The starting design is an antibody Fv that sits against a mostly loop surface of a DUF551 domain-containing protein from Acinetobacter. None of the binders described here has been made or assayed: their structures and binding effects are all predictions.

The target: MSEWISVKDQLPDDGEKVLVFILDTIACAEKDKVFGFIDVLTGEALRSDLITHWRPQVEPPKPKNLIDSFIADGGFDKAINEVK

The starting design: VH: QVQLQQSDAELVKPGASVKISCKASGYTFTNHNIHWAKQKPEQGLEWIGYINPRDGQTKYNEKFKGKATLTADKSSSTAYMQLNSLTSEDSAVYFCKRFPEDHWGQGTTLTVSS VL: DIQMTQSPASLSVSVGETVTITCRASENVYNELAWYQQKQGKSPQLLVYAASNLGDGVPSRFSGSGSGTQYSLKINSLQSEDFGSYYCQHFVSLPWTFGGGTRLEIK

The two are predicted to dock like this:
């Protein structure tokens, strides 16, 4: 799980989206066969010599949380009442 | 399957503008920069610049600043390159390419003729 | 900008011969260099990346070599399907310039 992996020990599979530790900060990157790590936001190749560690990407926010919040706020009940 | 489908060949007069399209399919359009290149028959390839479809950020080869304008439309998954103030020197085949993988559009031939 | 000087500009050779195409960069490109093949009327296709690694599906008769400012693409035992144009490109800094190209014609 959650432990940072040194790039000297192991690299992620090509195409895998990961978090990388670079210049005292964290970036989301995709492993590329040719260019190493591609910054997901900028679409640019990151300098491989500045990356020391990586780890699997964390799960994004779940849509159910938005649906659960909508239900908790009475969204379904409001819709039924407005039909009447 | 990743595909980049470019617009049809254009024949235009000097001084006009043209907008070449590059429609992406087979992947999430906002996840990859789109690069553009120019190829004249006897001069080979020149890199023009790229656009990040996520936020519209662009970078240009200085040679093409003022000549080319790159835009992207998320809703249609289409990147565009507009070329202004056309001269015969702009007659070329123009390619779009998805970065970093080797996926190219088929090319759009532009002919600028009086 | 990094200039890429590619030679020769054109070459006529026979099937079975060995061909070497070179690219010279105006400054170090640190093996961040690719070679492309382009058939007439088609888009370029990757042959070699990172100076010496073959792209997927590329025949082993192709090889890339070099370092610093000097890089080469070698084609052993040329086949009829190898005619076309060849380009190098660096990826060190923007702009990512191409070499001037080499047109390979089969005698």
């Amino acid at each position: 799980m959650s432990e940072w992996i040194s790039v000297k020990d192991q690299l992620p599979d090509d195409g895998e989206k990961v978090l990388v530790f670079i210049l005292d900060t964290i970036a989301c990157a995709e492993k590329d066969k040719v260019f190493g790590f591609i910054d997901v936001l900028t679409g640019e190749a990151l300098r491989s010599d500045l990356i020391t560690h990586w780890r699997p990407q964390v799960e994004p926010p779940k849509p159910k949380n938005l649906i659960d919040s909508f239900i908790a706020d009475g969204g379904f009940d409001k819709a039924i009442n407005e039909v009447k | 399957q990743v595909q980049l489908q470019q617009s049809d060949a254009e024949l235009v007069k000097p001084g006009a503008s043209v907008k070449i399209s590059c429609k992406a399919s087979g992947y999430t359009f906002t996840n990859h920069n789109i690069h553009w290149a120019k190829q004249k028959p006897e001069q080979g390839l020149e890199w023009i610049g790229y656009i990040n479809p996520r936020d519209g950020q662009t970078k240009y080869n200085e040679k093409f600043k003022g000549k080319a304008t790159l835009t992207a439309d998320k809703s249609s998954s289409t990147a565009y390159m507009q070329l202004n103030s056309l001269t015969s020197e702009d007659s070329a085949v123009y390619f779009c390419k998805r970065f970093p993988e080797d996926h190219w559009g088929q090319g759009t031939t532009l002919t600028v003729s009086s | 900008d990094i200039q890429m000087t590619q030679s020769p500009a054109s070459l006529s050779v026979s099937v079975g011969e060995t061909v070497t195409i070179t690219c010279r960069a105006s400054e170090n490109v640190y093996n961040e260099l690719a070679w492309y093949q382009q058939k007439q009327g088609k888009s370029p296709q990757l042959l070699v990346y990172a100076a010496s690694n073959l792209g997927d599906g590329v025949p082993s008769r192709f090889s890339g070599s070099g370092s610093g400012t000097q890089y080469s693409l070698k084609i052993n035992s040329l086949q009829s399907e190898d005619f076309g144009s060849y380009y190098c490109q660096h990826f060190v800094s923007l702009p990512w310039t191409f070499g001037g190209g080499t047109r390979l014609e089969i005698k």

Residues are numbered sequentially along each chain, not by an antibody scheme. In CDR-H3, heavy Phe99 and Pro100 lie against target Phe35 and Ile38, while heavy Glu101 sits near the like-charged target Asp32. Heavy Tyr50 hydrogen-bonds to target Glu44, which also forms a salt bridge with heavy Lys59. Heavy Asn33 and Asn52 hydrogen-bond to the target backbone from Leu41 to Gly43. Light Phe91 touches target Phe35, light Tyr49 rests on target Lys33 and Val34, and light Asp56 pairs with that lysine. This design is the first incumbent, the best so far, on which mutations are made and against which they are judged.

The first new design puts tyrosine in place of heavy Arg54 and aspartate in place of light Glu32. The pair is predicted to diminish binding. The arginine only grazes target Val40 and Leu41, the glutamate has no stable partner, and the mutant cannot be placed reliably on the target. The contacts neither explain the loss nor assign it to one mutation.

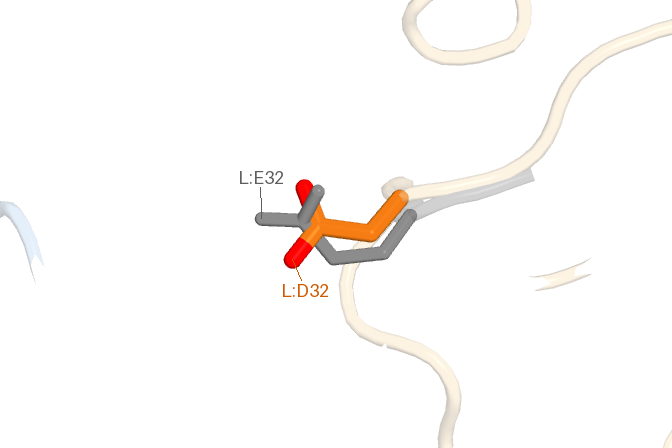
Aspartate in place of light Glu32 is overlaid on the earlier pose, old side chain gray and new orange, with no target residue (blue in these close-ups) near enough to draw. Dashes in these pictures mark polar contacts in a single prediction; a bond that most other predictions lack is treated as absent in the text.

Glutamate in place of heavy Asp102 is predicted to boost binding greatly. The aspartate makes no consistent contact, whereas the glutamate, one methylene longer, reaches target Phe35. Other contacts shift too: light Tyr30 meets target Arg47 and Asp49, and light Glu32 hydrogen-bonds to the backbone of target Ser48, while heavy Phe99 leaves target Gly43 and heavy Pro100 leaves target Phe35. The gain may reflect both the longer reach and the newly engaged CDR-L1. This design becomes the incumbent.

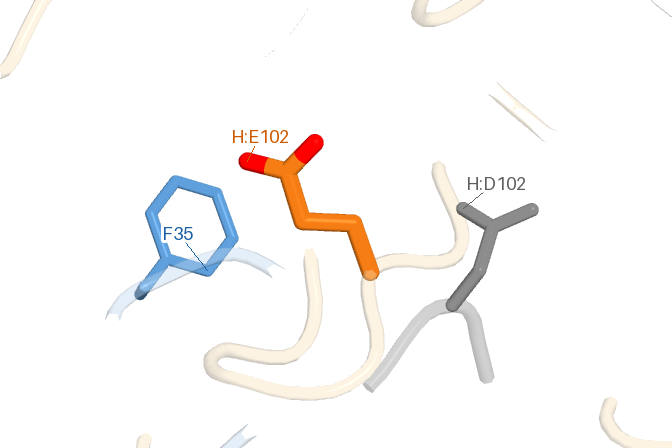
Glutamate in place of heavy Asp102 is shown with target Phe35.

With alanine in place of light Gly55, predicted binding is essentially unchanged. Neither residue at this CDR-L2 position holds a contact with the target, so the added methyl presumably has nothing to work on. Glycine stays.

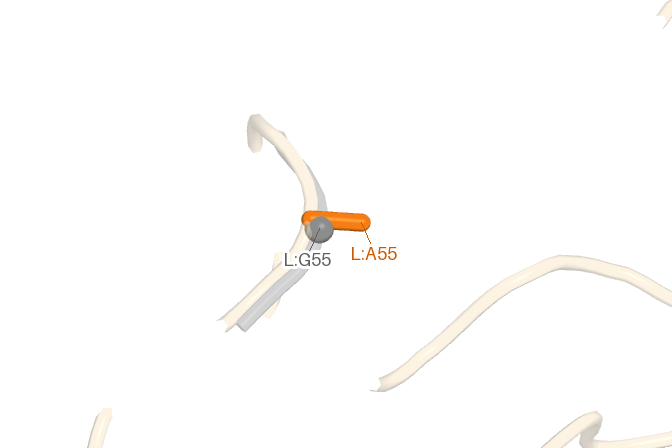
Alanine replaces light Gly55, with no target residue close enough to show.

Next comes tyrosine in place of light Phe91, which is predicted to boost binding. Both rings lie against target Phe35, and the new hydroxyl shows no hydrogen bond to the target. Elsewhere, light Leu94 gains contact with target Glu44 as light Tyr30 loses target Arg47. A small resettling of CDR-L3 around a preserved aromatic contact is a plausible explanation. The tyrosine is carried forward.

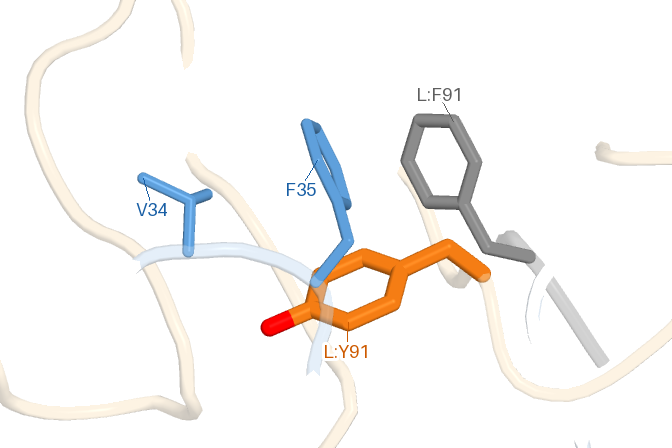
Tyrosine in place of light Phe91 appears beside target Val34 and Phe35.

Valine in place of heavy Phe99 is predicted to diminish binding sharply. In the incumbent, the phenyl ring spans target Phe35, Ile38 and Ala45; with valine, no dependable pose emerges. Valine is hydrophobic too, but probably too short to cover this nonpolar patch.

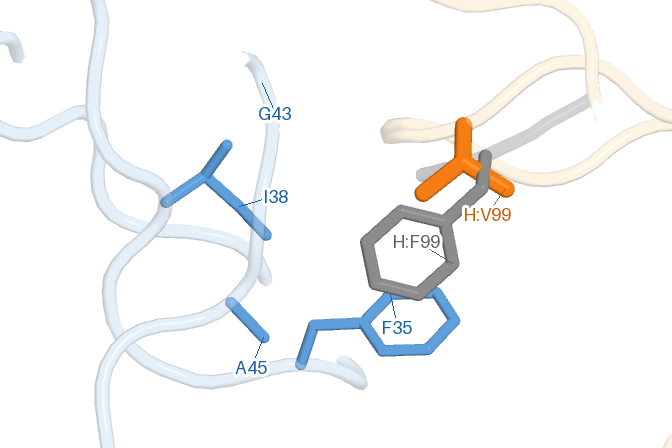
Valine in place of heavy Phe99 is shown with target Phe35, Ile38, Gly43 and Ala45.

A design with lysine in place of light Tyr91 is predicted to diminish binding by a wide margin. The tyrosine leans on target Phe35, while the mutant's position is too uncertain to read contacts from. A flexible, charged chain likely makes a poor substitute for a flat ring beside a phenylalanine.

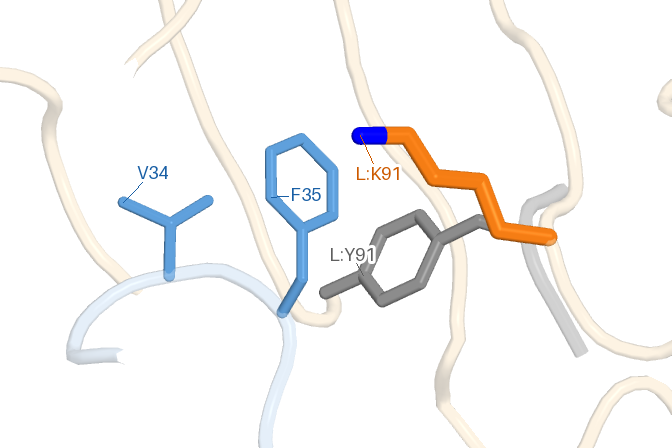
Lysine in place of light Tyr91 is overlaid on the earlier pose, with target Val34 and Phe35.

Putting lysine in place of light Tyr49 is also predicted to diminish binding severely. Although it belongs to the framework, this tyrosine touches target Lys33 and Val34. The mutant has no trustworthy pose, but one may infer that it gives up the ring's packing and brings a positive charge toward the target's lysine. The incumbent stands.

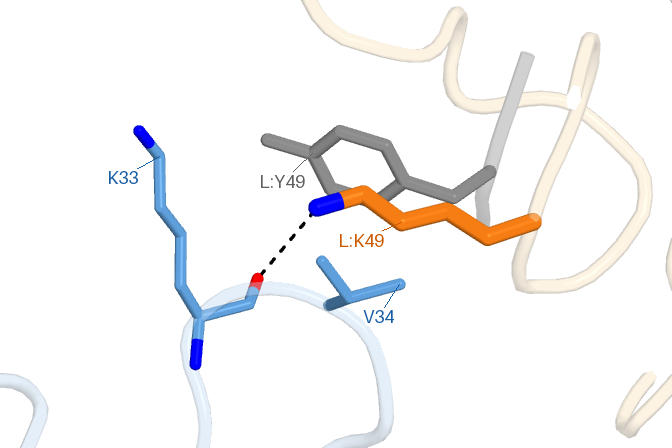
Lysine in place of light Tyr49 is drawn with target Lys33 and Val34.

Two CDR-L1 mutations arrive together, alanine in place of light Tyr30 and glutamine in place of light Glu32, and they are predicted to boost binding. The alanine keeps the tyrosine's contact with target Asp49 and adds a hydrogen bond from its own backbone to target Ser48. The glutamine retains the glutamate's hydrogen bonds to that serine's backbone and side chain, adds one to the backbone of target Leu46, and nestles against target Arg47 and Ser48. Meanwhile, heavy Asn33 loses its hold on target Gly43.

An amide can donate hydrogen bonds as well as accept them, which may suit this stretch of backbone better than a carboxylate, and the smaller alanine may let the loop approach. Neither mutation is tried alone, so the credit belongs to the pair. Both enter the incumbent.

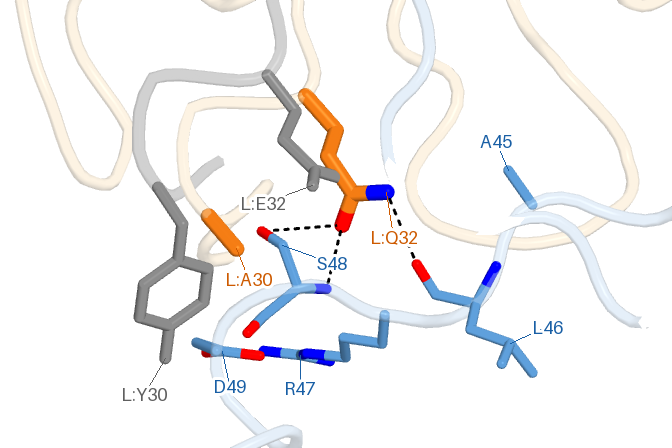
Alanine in place of light Tyr30 and glutamine in place of light Glu32 are shown with target Ala45 through Asp49.

Tyrosine in place of heavy Phe99 is predicted to diminish binding. The ring still meets target Phe35 and Ile38 but no longer target Ala45, perhaps because a hydroxyl fits awkwardly in these nonpolar surroundings. The same exchange is favored at light position 91, so even a conservative mutation depends on its setting.

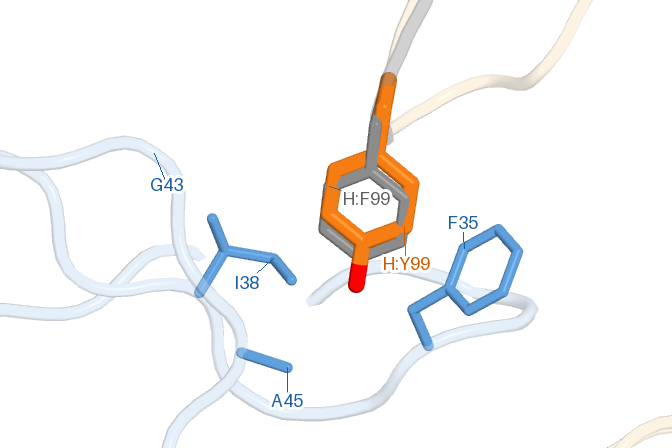
Tyrosine in place of heavy Phe99 appears among target Phe35, Ile38, Gly43 and Ala45.

Another design combines glycine in place of heavy Asn33 with arginine in place of light Tyr91, and is predicted to diminish binding drastically. It removes both an amide that hydrogen-bonds to the backbone of target Thr42 and a ring that touches target Phe35, and it yields no convincing pose. The earlier lysine at light 91 makes the arginine a suspect, but the two effects cannot be separated.

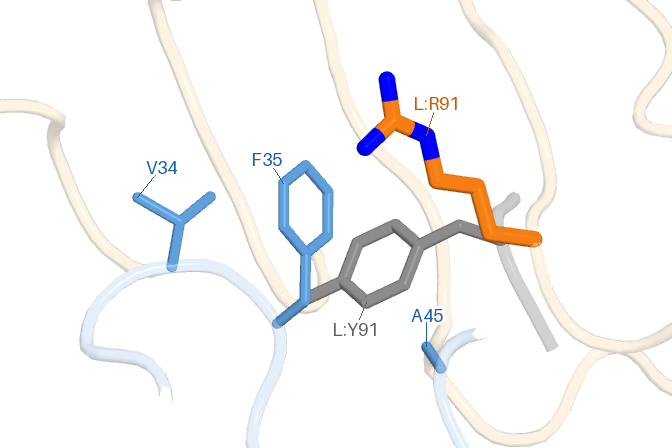
Arginine in place of light Tyr91 is shown with target Val34, Phe35 and Ala45.

Alanine in place of light Gly55 returns, now on the newer incumbent, and again leaves predicted binding about level. The position still has no lasting contact with the target, and the mutation is not kept.

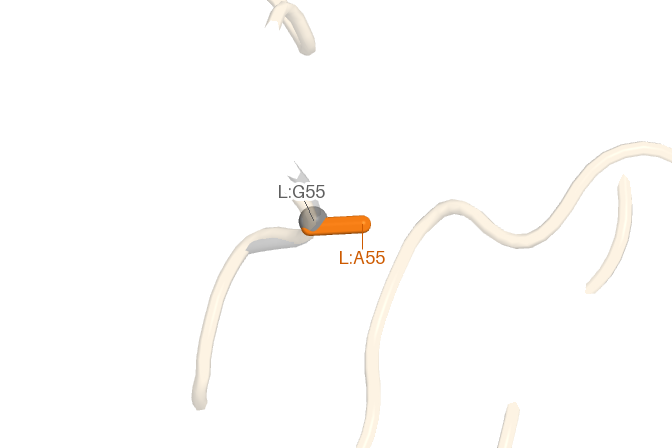
Alanine stands in place of light Gly55, with no target residue within drawing distance.

Tryptophan in place of heavy Glu102 is predicted to diminish binding steeply. It keeps the contact with target Phe35 and even adds target Val34, so the contacts alone do not account for the result. The bulky indole may disturb how the neighboring loops sit. Touching more of the target does not necessarily mean fitting it better.

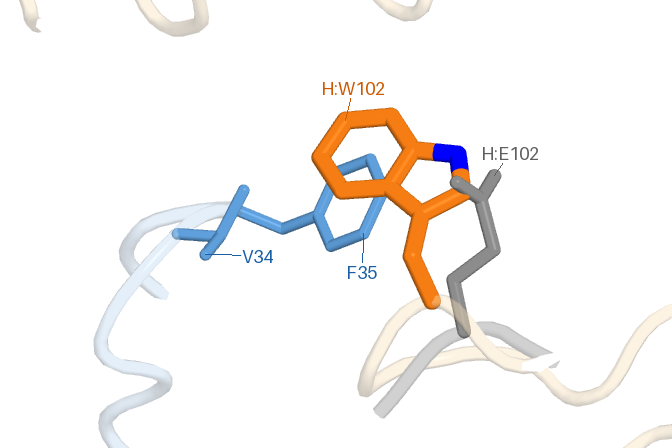
Tryptophan in place of heavy Glu102 is drawn beside target Val34 and Phe35.

Restoring aspartate in place of heavy Glu102 is predicted to diminish binding. The charge is the same, but the contact with target Phe35 disappears. This supports the inference that glutamate's length matters, even after the light-chain changes, and glutamate stays.

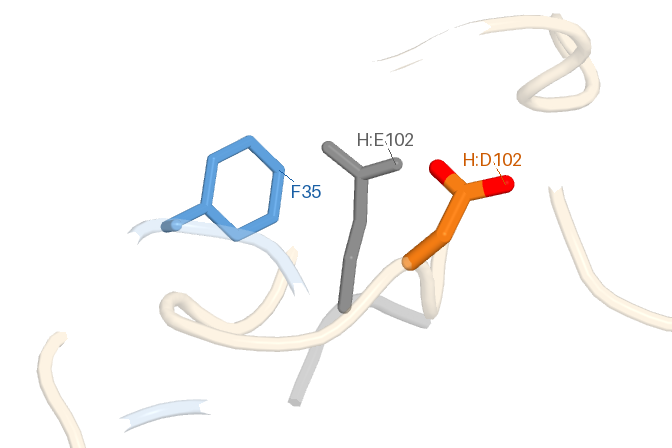
Aspartate in place of heavy Glu102 appears with target Phe35.

Valine in place of heavy Gln57, together with phenylalanine in place of light Tyr49, makes no appreciable difference to predicted binding. The glutamine merely brushes target Thr42, and the valine finds no regular partner. At light 49, either ring rests on target Val34. Unless the two mutations offset each other, the hydroxyl there seems dispensable. Neither is adopted.

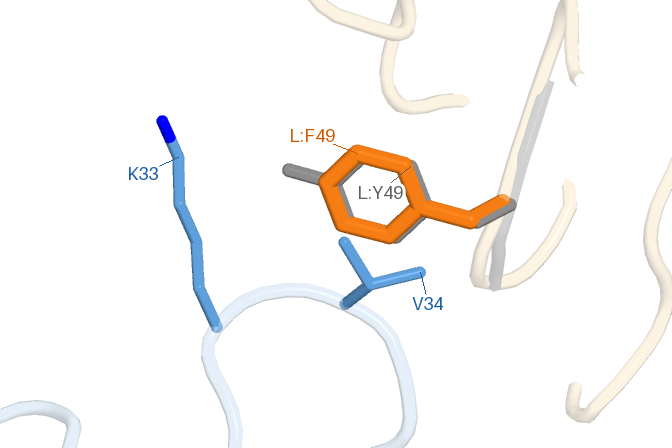
Phenylalanine in place of light Tyr49 is shown with target Lys33 and Val34.

Leucine in place of heavy Asn33 is predicted to diminish binding. Similar in size but nonpolar, leucine touches target Gly43 and cannot make the asparagine's hydrogen bond to the backbone of target Thr42. The backbone bond from light Ala30 to target Ser48 is lost as well. The new packing apparently does not repay these losses, and the asparagine remains.

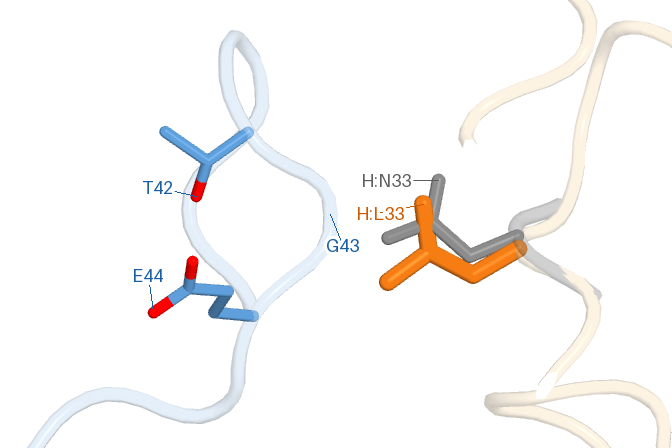
Leucine in place of heavy Asn33 is drawn with target Thr42, Gly43 and Glu44.

The best design overall carries glutamate in place of heavy Asp102, alanine in place of light Tyr30, glutamine in place of light Glu32 and tyrosine in place of light Phe91. Together these are predicted to boost binding greatly over the start, and the interface is modelled with confidence.

Its sequence: VH: QVQLQQSDAELVKPGASVKISCKASGYTFTNHNIHWAKQKPEQGLEWIGYINPRDGQTKYNEKFKGKATLTADKSSSTAYMQLNSLTSEDSAVYFCKRFPEEHWGQGTTLTVSS VL: DIQMTQSPASLSVSVGETVTITCRASENVANQLAWYQQKQGKSPQLLVYAASNLGDGVPSRFSGSGSGTQYSLKINSLQSEDFGSYYCQHYVSLPWTFGGGTRLEIK

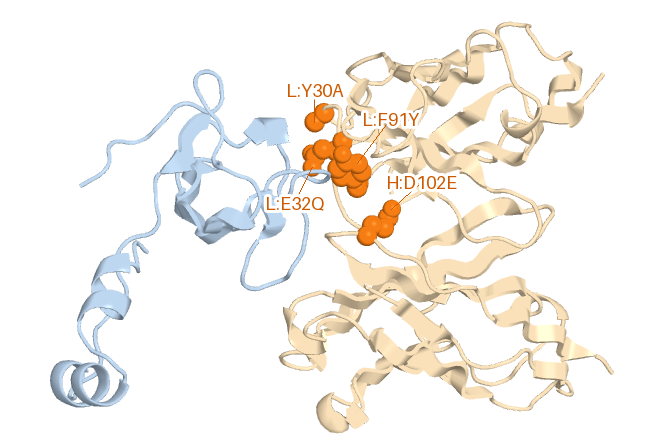
The whole final complex is shown with the target pale blue, the binder pale orange and the side chains that differ from the start as orange spheres.

The predictions favor a binder that surrounds target Phe35 with well-fitted side chains: phenylalanine at heavy 99, which also covers target Ile38 and Ala45, an aromatic ring at light 91, preferably tyrosine, and glutamate at heavy 102. They also favor a ring at light 49 against target Val34. Along the target backbone they favor amides, with asparagine at heavy 33 for target Thr42, and glutamine at light 32, paired with alanine at light 30, for target Leu46 through Asp49. Heavy Tyr50 and Lys59 hold target Glu44, and light Asp56 pairs with target Lys33, in both the starting and final models, though no mutation probes their worth.

The predictions argue against a positive side chain in place of the ring at light 49 or 91, against valine or tyrosine at heavy 99, and against a nonpolar leucine at heavy 33. At heavy 102 they favor reach without bulk, as aspartate appears too short and tryptophan too large.